The starting design was an 89-residue helical minibinder that rested its second and third helices against an Acinetobacter target, the microcin J25-processing protein McjB C-terminal domain-containing protein. All structures and binding outcomes described here were computed, and none was measured in an experiment.

Target sequence: MQIIKIEKDVLEFLHSFTQIDKDNFHLEVLSLFPVACCEYSSMMLARFLIEKKGYNIADVLIIKGQSTSDIYQLHLWLKVNGVIVDITAGQFNEVEKSIIIDEHGYWHNKSFYELDAYTPAIDFKNYVDEFDLSTLENDYLMIVQQIHQNSTTF

Starting binder sequence: PSGRSRAMVNYLLAEARRHLRELRKDHKHFKSNYIYIDKMDDTIEMLEKIGKQAENGEITDAEYMELLEGTEPYIQSIVDEVREDHRRQ

The two are predicted to dock like this:
């Protein structure tokens, strides 16, 4: 039951994210999603789950991993009530799906060493410098507005 | 860590940061630069991490130097990919 709700909420966010015209993002790197976006997309998804879907902030973690096959490669994803949620996993050639939502973490445990796990900052202030803060905030609000529009469709 | 290892990591960090600045200056002309910016940022973070490990005695100076020597061709491979990508545009 819990993983079904997590999947539904994550797909709601992802669907709206991918509907937005790439040229409308203030943070230009988001136009490359899922490539180069793991940090920013994880930050925004975590905020959405906590702020709009009522998840407890203590149950949502941002995970930073180091690739076991490329020691210079870092990757970020979420753990939501212990469930791995990775909306940028499709950037990796060995991943057949576009995203991974997984209670067991089979691919992540094999593919990465966990370097850090930390609580999201839902106001983004601890993630980005002040210059980028307003652009990330504006893009988040745009995605949430699209979610609202989608929820009012027949 | 040895003076040789300290000189090597400082050189690598300076080179990576210089390439990062160039990539950021050109991103309006080459939006694909964000891919290489991401790779270079990760490399800088990992260089800083292994430097801390060496200072804390978590890895030996020999292990540290081996990692640093592997980093130089890795940075060069990113630079080469950027040059090839820009030629195609």
């Amino acid at each position: 039951m819990q993983i079904i709700k997590i999947e539904k909420d994550v797909l709601e966010f992802l669907h709206s994210f991918t509907q937005i015209d790439k040229d409308n993002f203030h943070l230009e790197v988001l136009s490359l999603f899922p490539v180069a976006c793991c940090e920013y997309s994880s930050m925004m998804l975590a905020r959405f789950l906590i702020e709009k879907k009522g998840y407890n902030i203590a149950d949502v973690l941002i995970i930073k991993g180091q690739s076991t096959s490329d020691i210079y490669q870092l990757h970020l994803w979420l753990k939501v009530n212990g469930v791995i949620v990775d909306i940028t996993a499709g950037q990796f050639n060995e991943v057949e799906k576009s995203i991974i939502i997984d209670e067991h973490g089979y691919w992540h445990n094999k593919s990465f060493y966990e370097l850090d796990a930390y609580t999201p900052a839902i106001d983004f202030k601890n993630y980005v410098d002040e210059f980028d803060l307003s652009t990330l905030e504006n893009d988040y609000l745009m995605i949430v507005q699209q979610i609202h529009q989608n929820s009012t469709t027949f | 860590p040895s003076g040789r290892s300290r000189a090597m990591v400082n050189y690598l960090l300076a080179e990576a940061r210089r390439h990062l600045r160039e990539l950021r200056k050109d991103h309006k002309h080459f939006k694909s630069n964000y891919i290489y910016i991401d790779k270079m940022d990760d490399t800088i973070e990992m260089l800083e991490k292994i430097g801390k490990q060496a200072e804390n005695g978590e890895i030996t100076d020999a292990e540290y130097m081996e990692l640093l020597e592997g980093t130089e061709p890795y940075i060069q491979s990113i630079v080469d990919e950027v040059r090839e990508d820009h030629r195609r545009q």

Helix 2 supplied most of the interface. At one end, the binder's Y34 hydrogen-bonded to target E28 and lay against V29 and L32, while binder I35 and D38 met target V35 and A36, respectively. Further along, binder D42, E45 and M46 gathered around target L74, and binder K49 reached target L115. From helix 3, the binder's L67, T71 and Y74 all contacted Y72, which sits in a loop of the target.

Each design below was made from the best one up to that point, called the template, and compared with it. Mutations always refer to the binder.

The first design carried K31H, replacing a helix 2 lysine that only grazed target D23 and L32. The result was a large predicted loss. The variant could not be placed on the target with confidence, so its contacts were unknown. Lysine's reach and positive charge near the acidic D23 may have mattered more than its light contact suggested.

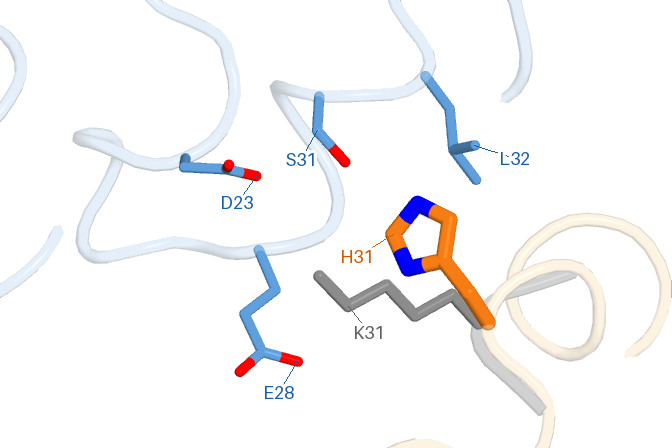
K31H overlaid on the template's pose, with the old side chain in gray, the new one in orange and target D23, E28, S31 and L32 in blue. Here and below, any dashes link polar atoms that lie close in one sampled model; the text counts only contacts that most of the models share.

Y74H changed a helix 3 tyrosine that leaned on target Y72. The predicted effect was positive, and this design became the template. Histidine kept the contact with Y72, while elsewhere binder Y34 lost its contact with target L32. The smaller ring may have fitted more comfortably beside the target's tyrosine, though the contacts offered no clear explanation.

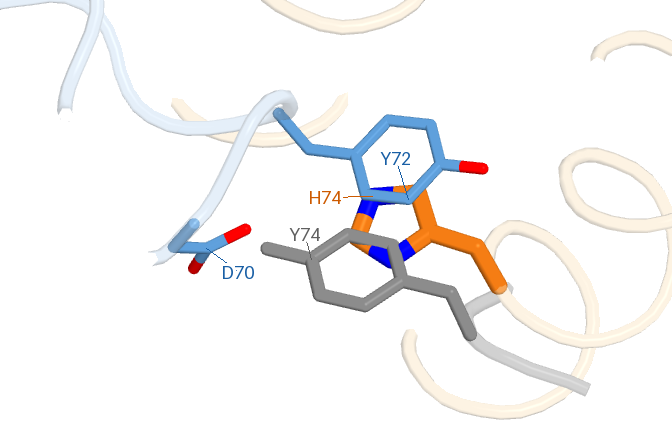
Y74H beside target D70 and Y72.

L20K+M46F paired a change in helix 1, where L20 had no lasting contact with the target, with one in helix 2, where M46 lay against target Y72. Together they were predicted to boost binding greatly, and both were carried forward. K20 stayed out of the interface, whereas F46 touched target I71 as well as Y72. A broad, rigid aromatic ring plausibly covered this hydrophobic stretch of loop better than a flexible methionine, but neither mutation was tried alone, so the credit belonged to the pair.

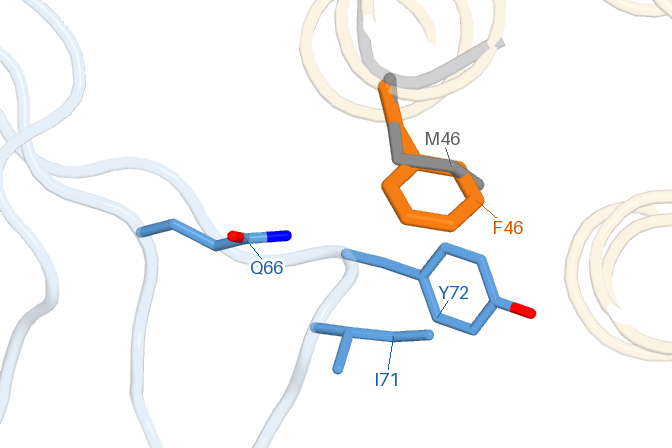
M46F with target Q66, I71 and Y72.

In D42W+G70S, both original residues made hydrogen bonds: D42 in helix 2 to the backbone of target L74, which it also rested against, and G70 in helix 3 through its own backbone to target Y72. The pair gave a predicted loss. W42 reached target L74 and L76 without the hydrogen bond, and S70 kept the backbone bond to Y72 while adding one from its side chain. These extra contacts may have come at the price of crowding, though either mutation could have been responsible.

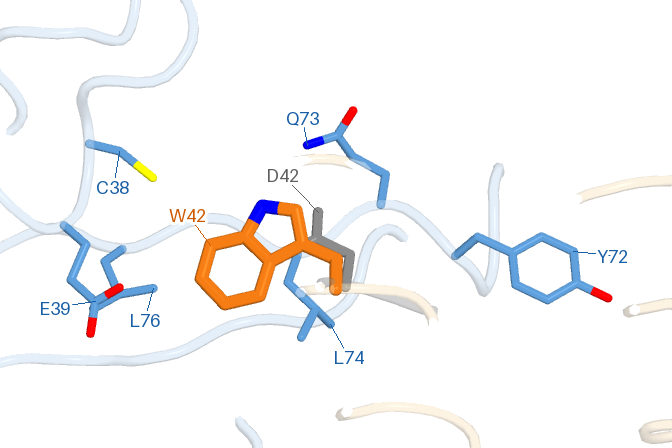
D42W among target C38, E39, Y72, Q73, L74 and L76.

H27F+D42K altered a helix 1 histidine that brushed target E28, along with the same aspartate at target L74. The predicted effect was strongly negative. F27 settled against E28 and K42 preserved both the packing and the hydrogen bond at L74, but binder I35 came away from target V35. Phenylalanine cannot donate a conventional hydrogen bond to a glutamate, and lysine made position 42 longer and reversed its charge. Either might have been costly.

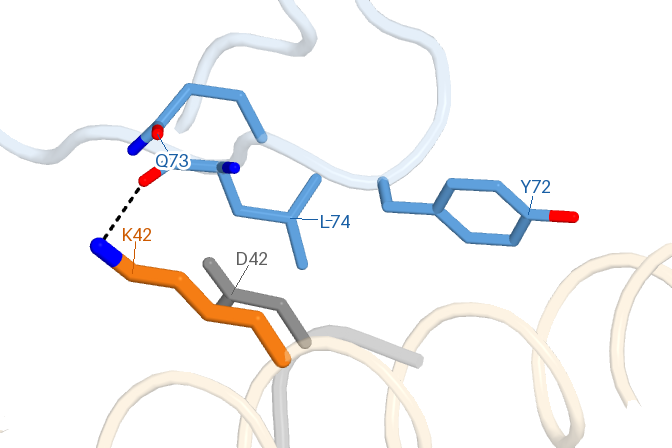
D42K next to target Y72, Q73 and L74.

E45R reversed the charge of a helix 2 glutamate that lay against target K64 and L74 and formed a salt bridge with K64. It was predicted to diminish binding. Arginine stayed on L74 and found a different salt bridge, with target E39, but no longer touched K64. The new pairing apparently did not make up for leaving that lysine, whose positive charge would tend to repel an arginine.

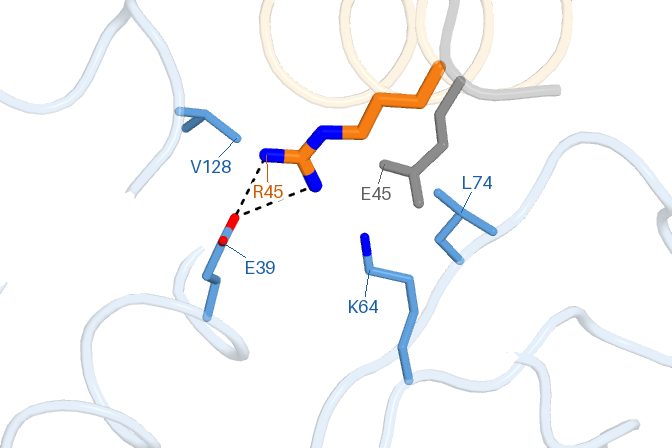
E45R with target E39, K64, L74 and V128.

E45D shortened the same glutamate, the partner of target K64 and L74, by one methylene group. This too brought a predicted loss. Aspartate retained the salt bridge and the L74 contact but no longer packed against K64. Charge alone therefore seemed insufficient, and the side chain probably needed enough length to lie alongside the lysine.

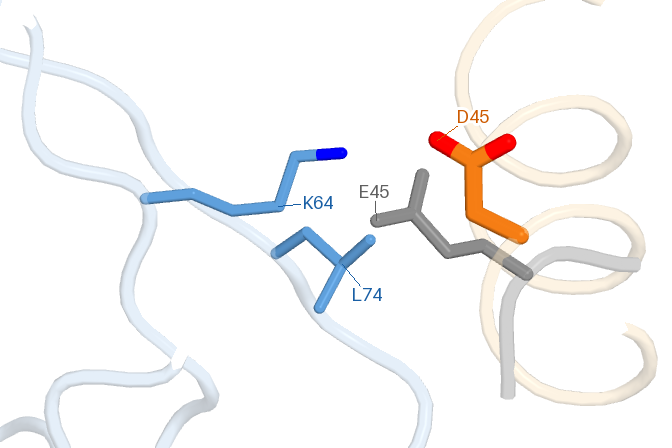
E45D beside target K64 and L74.

D38P put a proline into helix 2, where aspartate had rested on target A36. A large predicted loss followed. P38 made no consistent contact with the target, and further along the helix, binder K49 lost touch with target L115. Proline lacks the backbone amide hydrogen that helices use for bonding, so it may have distorted the binder's main contact helix.

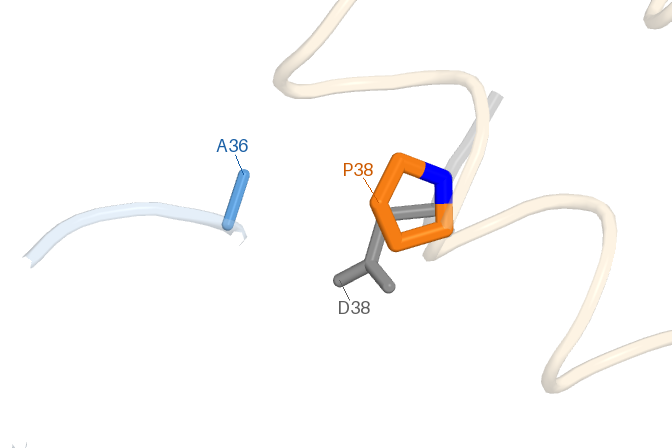
D38P and target A36.

E45Y exchanged the glutamate at target K64 and L74 for an uncharged aromatic residue. The predicted effect was neutral, and the template kept E45. Tyrosine gave up the salt bridge but packed against both target residues, and a separate salt bridge appeared between binder R24 and target D132. Taken with the arginine and aspartate results, this suggested that packing against K64 mattered more than pairing with its charge, although the new bridge may also have compensated.

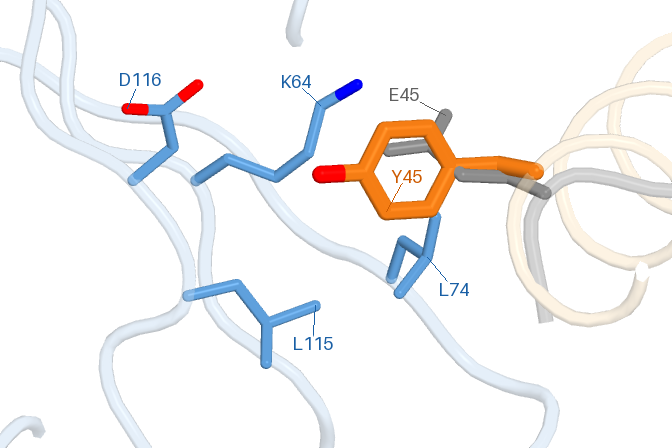
E45Y among target K64, L74, L115 and D116.

D42N removed the charge, while keeping the shape, of the aspartate that hydrogen-bonded to the backbone of target L74. Predicted binding was about unchanged, and the mutation was not adopted. Asparagine still sat against L74 but did not make the hydrogen bond. Neither that bond nor the negative charge appeared essential, at least for a compact polar side chain.

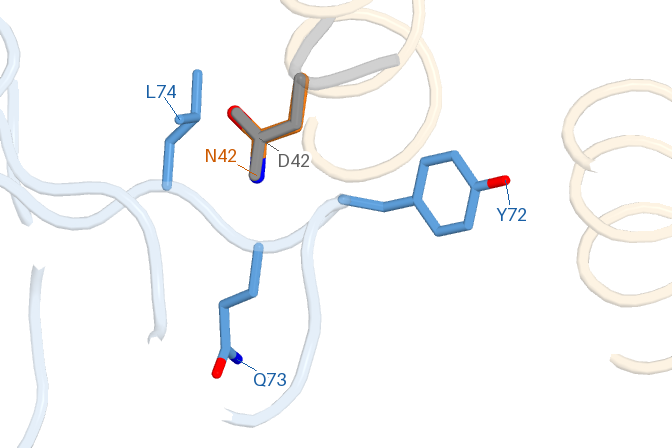
D42N with target Y72, Q73 and L74.

I35Y enlarged the helix 2 isoleucine that touched target V35. The predicted effect was negative. Tyrosine maintained that contact, and binder F30 gained one with target E28, so lost contacts did not explain the result. Perhaps the small hydrophobic valine was better matched by an aliphatic neighbor than by a large ring with a polar tip.

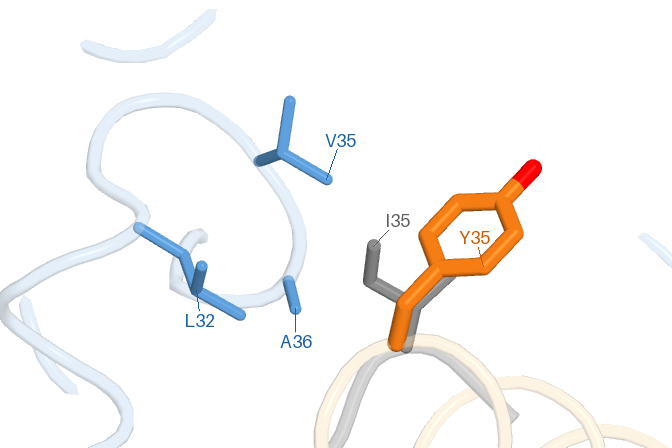
I35Y near target L32, V35 and A36.

K31L+K49S replaced lysines toward opposite ends of helix 2. K31 had skimmed target D23, S31 and L32, and K49 had lain against target L115. The combination was predicted to diminish binding sharply. L31 made firmer contact with L32, but S49 hardly reached L115. Elsewhere, binder R24 and F30 picked up target F131 and E28, respectively, while binder I35 lost target V35. Removing the charge near D23 and shortening the side chain at L115 were both plausible causes.

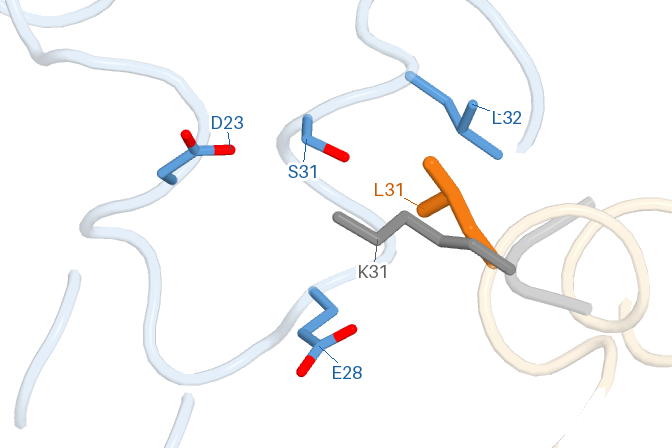
K31L with target D23, E28, S31 and L32.

K49R swapped the lysine on target L115 for another long, positively charged residue. It produced a predicted gain and joined Y74H, L20K and M46F in the template. Arginine contacted the same leucine and acquired no new partner, which left the reason uncertain. Its greater reach and flat guanidinium group may have covered L115 more fully.

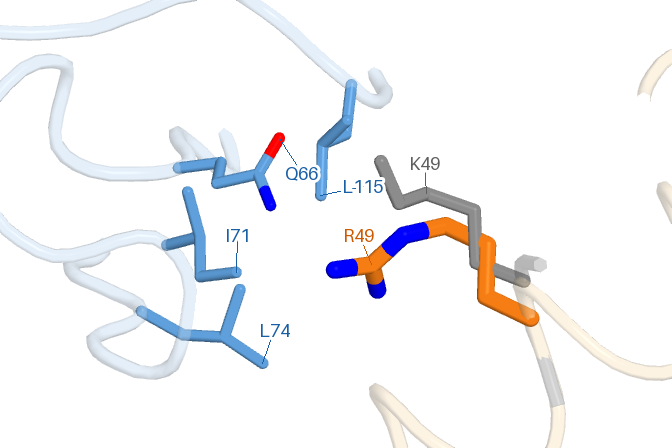
K49R among target Q66, I71, L74 and L115.

D42V+R49S changed both the aspartate bonded to the backbone of target L74 and the new arginine on target L115. The predicted loss was large. V42 touched target Y72, Q73 and L74 without a hydrogen bond, and S49 had no stable contact at all. Serine at position 49 had now featured in two large predicted losses, consistent with a need for length there. Each time it had a companion mutation, however, and here the branched valine, a relatively poor helix former, could have contributed.

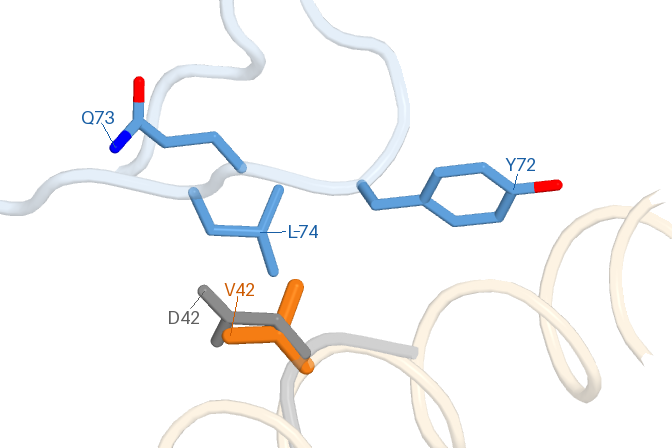
D42V beside target Y72, Q73 and L74.

R49Y placed an aromatic ring where arginine had met target L115. This was predicted to diminish binding. Tyrosine still contacted the leucine, but a distant hydrogen bond between binder H27 and target E28 disappeared. Simply touching L115 seemed not to be enough, and the flexibility or positive charge of arginine may have suited the site better.

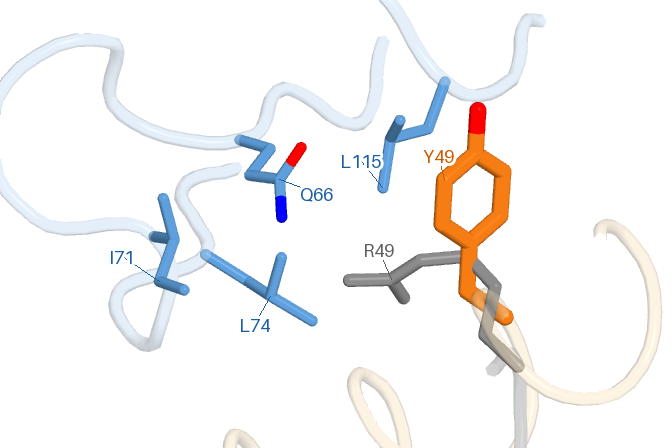
R49Y with target Q66, I71, L74 and L115.

H27R replaced the helix 1 histidine that, in this template, hydrogen-bonded to target E28. There was no appreciable predicted gain or loss, so H27 stayed. Arginine formed a salt bridge with E28 and binder F30 also came against that glutamate, while binder I35 lost contact with target V35. The closer engagement at one spot may have been offset by the loosening at the other.

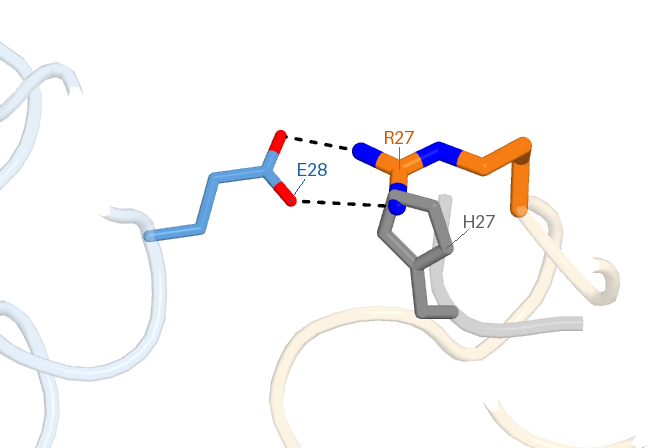
H27R and target E28.

The best design overall was L20K+M46F+K49R+Y74H, which showed a large predicted gain over the start and had a confidently modelled interface.

Its sequence: PSGRSRAMVNYLLAEARRHKRELRKDHKHFKSNYIYIDKMDDTIEFLERIGKQAENGEITDAEYMELLEGTEPHIQSIVDEVREDHRRQ

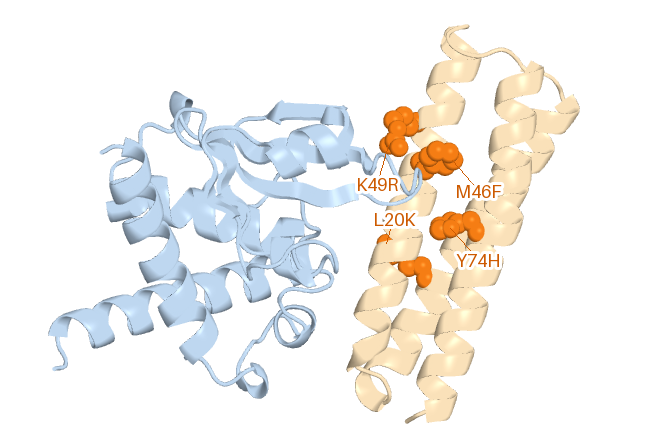
The whole final complex, with the target in pale blue, the binder in pale orange and the side chains that differ from the start as orange spheres.

For this target, the predictions favored an unbroken helix 2 running from the target's E28 and V35 to its L74 and L115, with helix 3 helping to enclose target Y72. Around that tyrosine, the preferred arrangement had histidine at binder position 74, hydrogen bonds from G70 and T71, and phenylalanine at 46, whose benefit was seen only together with K20. Position 49 did best with a long, positive side chain on target L115, arginine ahead of lysine. Position 45 appeared to need packing against both target K64 and L74, which glutamate and tyrosine supplied. At 42, a compact polar aspartate or asparagine served about equally.

At the other end, the predictions favored keeping isoleucine at 35 against target V35 and lysine at 31, which formed a salt bridge with target D23 in the final model. Target E28 was met by the binder's Y34, which was never varied, and by either histidine or arginine at 27. The substitutions predicted to be worth avoiding were proline at 38 and histidine at 31 above all, then arginine or aspartate at 45 and tyrosine at 35 or 49. Serine at 49 and tryptophan, lysine or valine at 42 also looked unfavorable, though that evidence came only from paired mutations.